The target is the sulfur carrier protein ThiS from Bacillota.

Target sequence: MQVIVNGRLIDVPTGITVDGLLMQLNLAEERVAVEHNQQVLDRGAFAQTVLVEGDVLEVVRFVGGG

Starting nanobody, numbered sequentially along the chain: EVQLVESGGGLVQPGGSLRLSCAASDYTASFYAMGWYRQAPGKGREFVAAILDNGVTLYADSVKGRFTISRDNSKNTVYLQMNSLRAEDTAVYYCAARLYDETYRLYWGQGTQVTVSS

The two are predicted to dock like this:
Amino acid sequence: MQVIVNGRLIDVPTGITVDGLLMQLNLAEERVAVEHNQQVLDRGAFAQTVLVEGDVLEVVRFVGGG
Amino acid sequence: EVQLVESGGGLVQPGGSLRLSCAASDYTASFYAMGWYRQAPGKGREFVAAILDNGVTLYADSVKGRFTISRDNSKNTVYLQMNSLRAEDTAVYYCAARLYDETYRLYWGQGTQVTVSS
């Protein structure tokens, strides 16, 4: 299936979670903010939020380690 | 504390196969994901493969179709079957794990060397 991350189409397995996406993108250890379909997603929900075809994510790295 | 122990690395000819294993020492930990990263000399650590608690498998594009990740029923051990190996697969392979309670970090093994050379 395809999702949009920061405006780019990315092929991902059906059933992937937000946290799984971050692992695939080499962002698993980065401090990031995630919007999922224009909603800010709490870090605690990354592992439980299953993506579907056409989902839109914005992933922003925090500056300054905060 | 979670400790991850890799095994199965070595020297292999191009086109060959290796099977890596990674076992967790803390059986009480709840792992959301276990997987593999690799680091070639002079390069950053890159994602290779992972298996999620729900059974979903993830692969980097560079290894898709050649590598297969699996886990045992306890989810404490993950395997990476590497087929059709190429020189560019040469790297230190690190086991990584994610706990449900700590979404900001990965737990890392000490690494196992895989060398693909004729």

All structures and outcomes described here are computed, so the comparisons reflect predictions and not measured affinities.

## Round 1: L58I and Y100W

Together, L58I in CDR2 and Y100W in CDR3 are expected to enhance affinity over the starting nanobody. L58 lies against the target's P13, I16 and G20; isoleucine, which branches closer to the backbone, keeps I16 and G20 but trades P13 for Q24. Y100 has no persistent contact, whereas the larger tryptophan rests on the target's A47 and Q48, plausibly burying more surface. Elsewhere, the binder's R98 gains packing against target D19, while its L106 and W108 lose packing and a hydrogen bond, respectively, with target E29. Both replacements are carried forward.

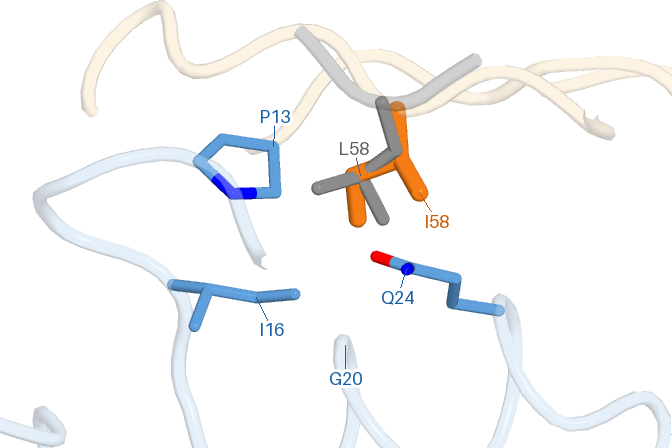
L58I beside target P13, I16, G20 and Q24, with the old side chain in gray, the new one in orange and target residues in blue. In every panel, a dashed line is a polar contact in that particular model; the text follows the consensus of the predictions, so the two can differ.

## Round 2: T57I and T103P

With T57I in CDR2 and T103P in CDR3, predicted binding is stronger than for the best design so far. Position 57 only grazes the target's P13 with either side chain. T103 makes no lasting contact, but proline sits against the target's G44 and forms a backbone hydrogen bond to R43. Its ring may hold the loop in a suitable shape, although the paired test cannot assign credit. The binder's L52 also settles onto target M23, and R98 loses its added packing on D19. Both replacements are kept.

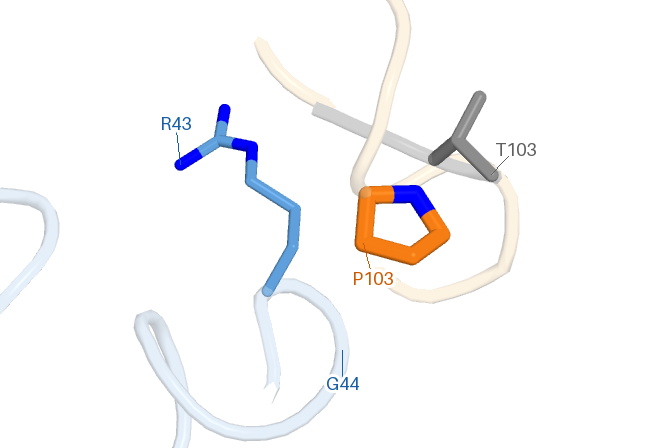
T103P with target R43 and G44.

## Round 3: L52K and Y104V

The variant carrying L52K in CDR2 and Y104V in CDR3 is a far poorer predicted binder and is discarded. L52 ordinarily makes a nonpolar contact with the target's M23, and Y104 lies against its R43. The variant cannot be placed reliably on the target, so its contacts are unknown. A charged lysine beside methionine is one plausible liability.

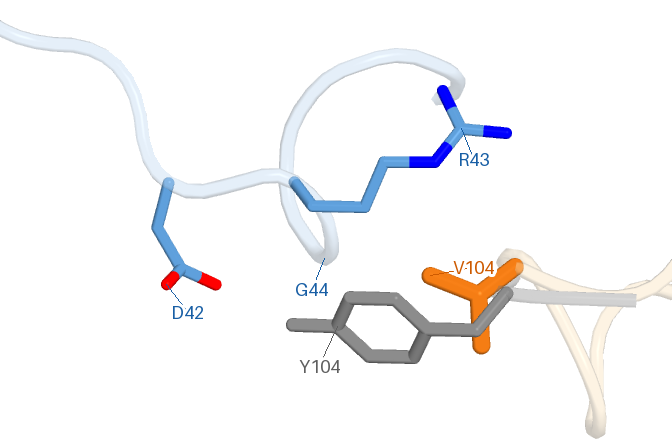
Y104V, overlaid on the earlier pose, near target D42, R43 and G44.

## Round 4: Y32I and Y104H

Predicted binding is greatly reduced by Y32I in CDR1 together with Y104H, and neither is retained. Y32 hydrogen-bonds to the target's T17 while resting on D19 and A47. Isoleucine offers neither the hydroxyl nor the flat ring, and histidine presents a smaller ring to target R43. These explanations are inferences, since no dependable complex emerges.

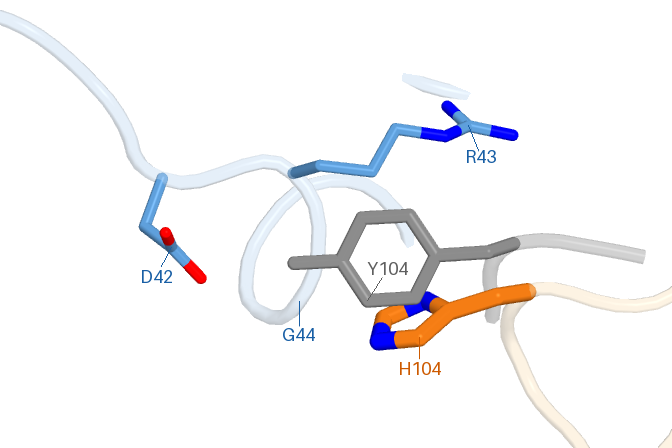
Y104H, superimposed on the earlier pose, with target D42, R43 and G44.

## Round 5: I57L and Y104G

Combining I57L with Y104G leaves predicted binding essentially unchanged, and the round 2 design remains the best so far. Leucine at 57 skims the target's P13 just as isoleucine does. Glycine at 104 gives up nearly all contact with target R43, while the binder's R98 regains packing on D19. The tyrosine ring is thus dispensable in this setting, and its loss alone is an inadequate explanation for rounds 3 and 4.

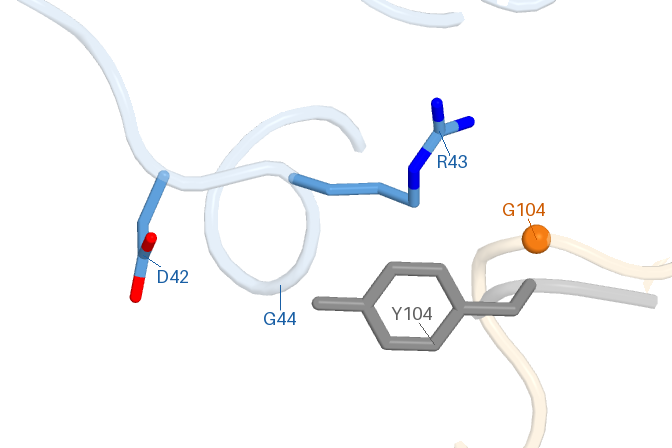
Y104G beside target D42, R43 and G44.

## Round 6: Y32M and I58Y

With Y32M and I58Y, the nanobody is predicted to bind far worse, so both are dropped. The binding arrangement becomes uncertain. Methionine cannot reproduce the hydroxyl bond from Y32 to target T17, and a tyrosine at 58 may be too bulky where isoleucine fits against the target's I16, G20 and Q24.

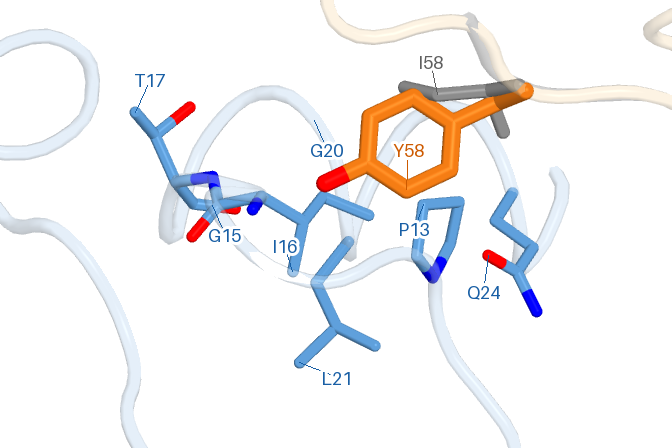
I58Y, placed on the earlier pose, among target P13, G15, I16, T17, G20, L21 and Q24.

## Round 7: I58L and Y104G

Pairing I58L with Y104G is expected to reduce affinity sharply, and the pair is rejected. Leucine retains the target's I16 and G20 and reaches P13 and M23, but leaves Q24. Glycine again makes only marginal contact with target R43. The binder's R98 packs against D19 and M23 and is no longer near the like-charged R43, changes that hardly explain the decline. Because Y104G is tolerated in round 5, suspicion falls on I58L or on the combination.

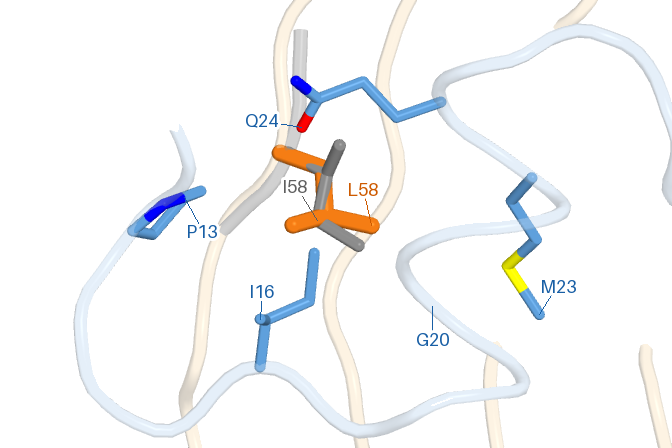
I58L with target P13, I16, G20, M23 and Q24.

## Round 8: Y104K and L106F

Predicted binding is much weaker with Y104K and L106F, both in CDR3, and neither is adopted. Lysine would bring a positive charge to where Y104 meets the target's R43. Phenylalanine would add bulk where L106 lightly brushes target A28 and E29. Repulsion or crowding could be responsible, but the modelled complex is too uncertain to tell.

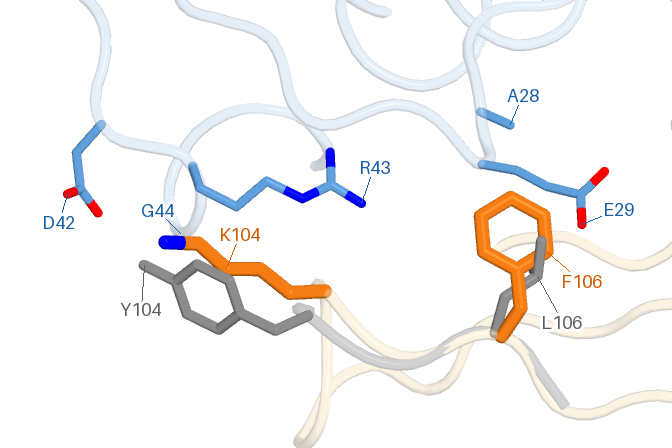
L106F and Y104K, overlaid on the earlier pose, with target A28, E29, D42, R43 and G44.

## Round 9: F31I and I58L

F31I in CDR1, combined with I58L, gives a poorer predicted binder, which is set aside. Neither residue at 31 engages the target consistently. Leucine at 58 again exchanges the target's Q24 for P13 and M23. Together with round 7, this suggests that the shape of isoleucine suits the site better, even though leucine spreads its contacts more widely.

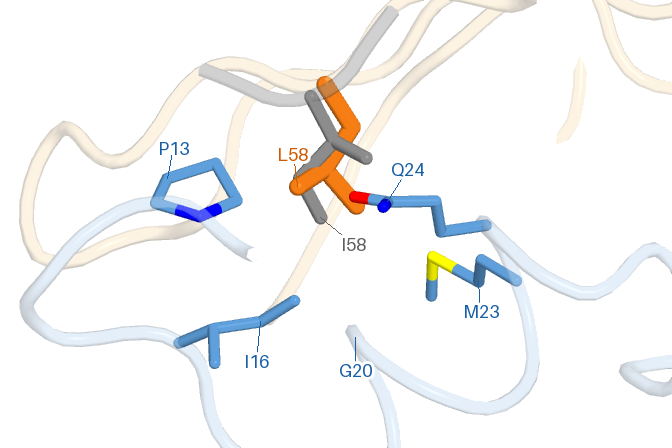
I58L against target P13, I16, G20, M23 and Q24.

## Round 10: L52K and Y104D

The L52K and Y104D variant is predicted to bind much worse and is not kept. Aspartate could in principle pair with the target's R43, which Y104 contacts, but no credible binding mode appears. As in round 3, lysine replaces the leucine that covers target M23, and the cost of burying its charge may outweigh any such attraction.

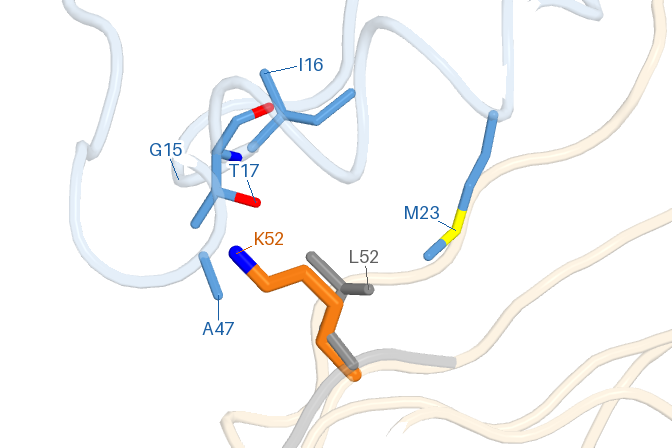
L52K, laid over the earlier pose, near target G15, I16, T17, M23 and A47.

## Round 11: R98I and Y104K

Introducing R98I and Y104K into CDR3 greatly reduces predicted binding, leaving the best design so far in place. R98 forms a salt bridge with the target's D19, although it also lies near the positive R43. Isoleucine would remove both attraction and repulsion, while lysine at 104 would place a new positive charge by R43. Without a trustworthy structure, the lost salt bridge is only a likely contributor.

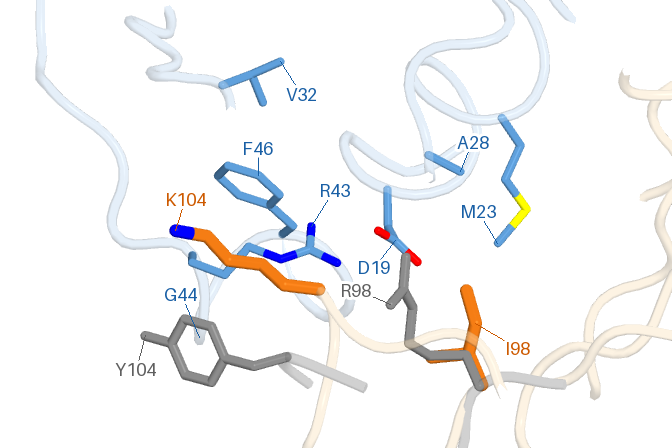
Y104K and R98I, superimposed on the earlier pose, with target D19, M23, A28, V32, R43, G44 and F46.

## Round 12: L52S and N54Q

Two CDR2 replacements, L52S and N54Q, yield a far poorer predicted binder and are abandoned. No position on the target is clearly established. Serine is probably too small and polar to cover the target's M23 as leucine does. N54 hydrogen-bonds to the backbone of target G15, and glutamine's extra methylene may put the same amide group out of register.

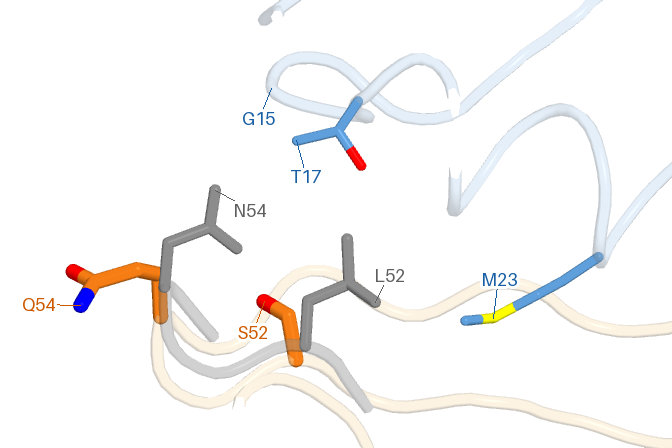
L52S and N54Q, placed on the earlier pose, with target G15, T17 and M23.

## Round 13: F31I and L106I

Predicted binding is improved by F31I together with L106I. Position 31 still has no sustained contact, but isoleucine at 106 sits against the target's A28 and E29, which leucine only brushes. The different branching may bring nonpolar surface closer to this loop. That makes L106I the more evident explanation, though an indirect contribution from F31I remains possible. Both enter the best design so far.

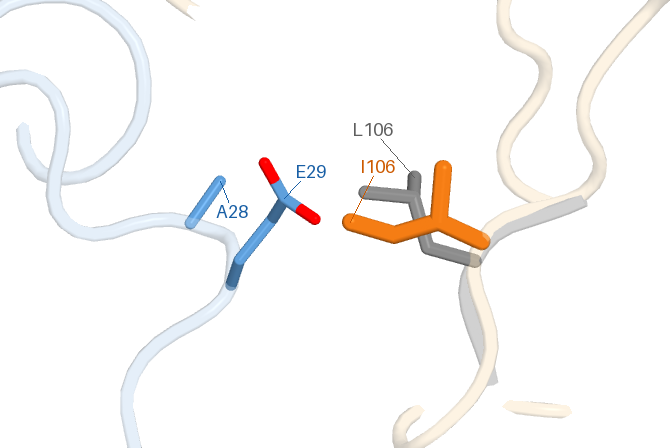
L106I beside target A28 and E29.

## Round 14: L52A and Y104K

Relative to the round 13 design, L52A with Y104K is expected to reduce affinity substantially, and both are discarded. Alanine is nonpolar but probably too short to preserve leucine's contact with the target's M23. Lysine again threatens repulsion from target R43. The prediction yields no reliable interface with which to examine either idea.

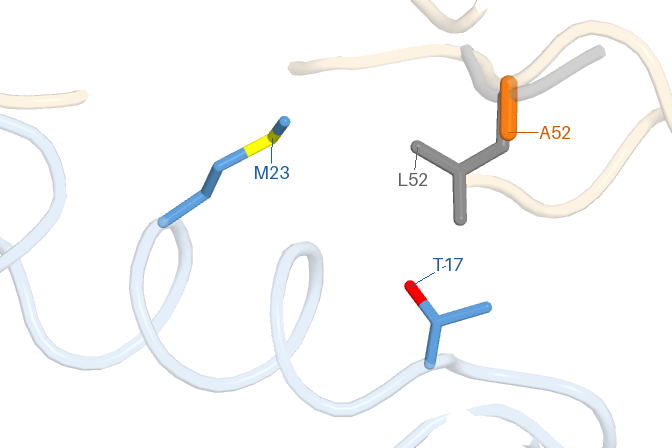
L52A, overlaid on the earlier pose, with target T17 and M23.

## Round 15: L52R and N54Y

When L52R accompanies N54Y, predicted binding is far weaker, and the variant goes no further. Its placement on the target is unresolved. Arginine would put a long, charged side chain at the nonpolar contact with target M23, while tyrosine would substitute a large ring for the compact amide bonded to the target's G15 backbone.

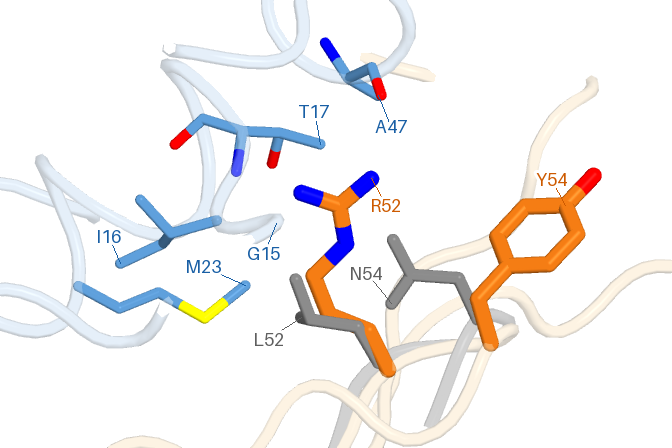
L52R and N54Y, laid over the earlier pose, near target G15, I16, T17, M23 and A47.

## Round 16: Y59V and W100L

With Y59V in CDR2 and W100L, the design is predicted to bind worse, so neither is carried forward. Valine loses the faint contact that Y59 makes with the target's Q24. Leucine only skims target A47 and Q48, where tryptophan is well seated. Consistent with round 1, this patch appears to favor a broad ring system, although Y59V may share responsibility.

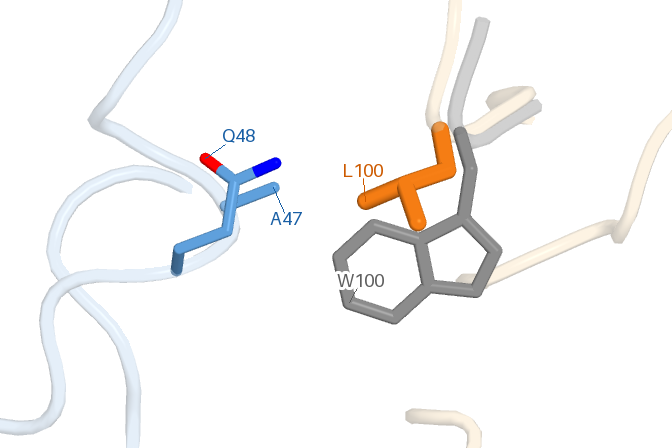
W100L with target A47 and Q48.

## Round 17: N54S and Y104R

N54S and Y104R together greatly reduce predicted binding and are rejected. Serine can donate a hydrogen bond but may not reach the target's G15 backbone as asparagine does. Arginine at 104 would face the target's own R43, a possible charge conflict. Neither effect can be checked, because the complex is poorly defined.

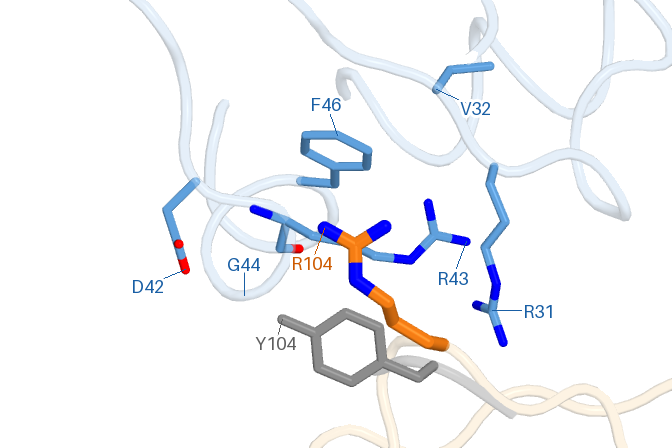
Y104R, superimposed on the earlier pose, with target R31, V32, D42, R43, G44 and F46.

## Round 18: R98H and W100H

The variant with R98H and W100H is a much poorer predicted binder and is not retained. No convincing complex is obtained. Histidine is shorter than arginine and mostly uncharged at neutral pH, making it an unlikely salt-bridge partner for the target's D19. At 100, it offers less surface than tryptophan to target A47 and Q48.

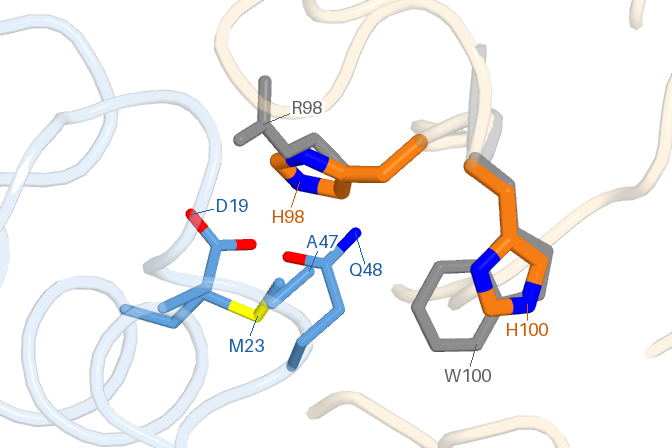
R98H and W100H, placed on the earlier pose, with target D19, M23, A47 and Q48.

## The resulting design and the target's preferences

The best design overall comes from round 13 and carries F31I, T57I, L58I, Y100W, T103P and L106I. It is predicted to bind far better than the starting nanobody, with a confidently modelled interface.

Final sequence: EVQLVESGGGLVQPGGSLRLSCAASDYTASIYAMGWYRQAPGKGREFVAAILDNGVIIYADSVKGRFTISRDNSKNTVYLQMNSLRAEDTAVYYCAARLWDEPYRIYWGQGTQVTVSS

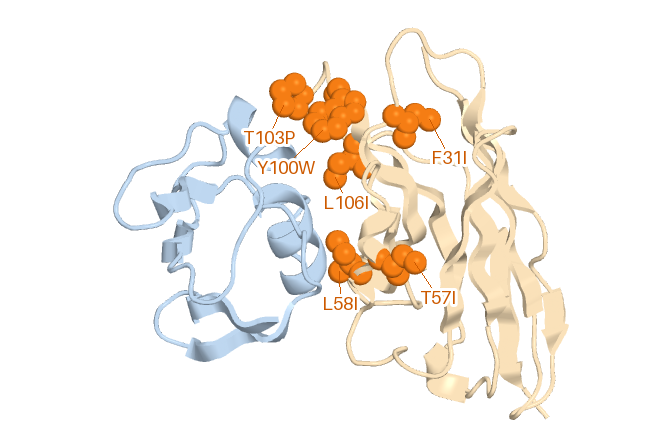
The final complex, with the target in pale blue, the binder in pale orange and side chains that differ from the start as orange spheres.

The predictions favor closely fitted nonpolar side chains across the target's surface from P13 to Q24. The binder's L52 and framework F47 cover M23, V56 meets P13, G15 and I16, and I58 lies on I16, G20 and Q24. In CDR3, they favor a broad tryptophan at 100 against target A47 and Q48, proline at 103 against G44, and isoleucine at 106 against A28 and E29.

Polar contacts appear to need the right reach and charge: binder Y32 to target T17, N54 to the G15 backbone, and R98 to D19. The framework adds a backbone hydrogen bond from F47 to target N26, a salt bridge from R45 to E29, and packing of W108 on E29, none of them tested by replacement.

Because every replacement is tested in a pair, individual preferences remain inferences. The predictions argue against charged or small residues at binder position 52, leucine or tyrosine at 58, smaller side chains at 100, and giving up Y32, N54 or R98. Position 57 accepts either isoleucine or leucine. At 104, glycine is tolerated in one pairing, but tyrosine is the safer predicted choice, and positive charge facing the target's R43 is best avoided.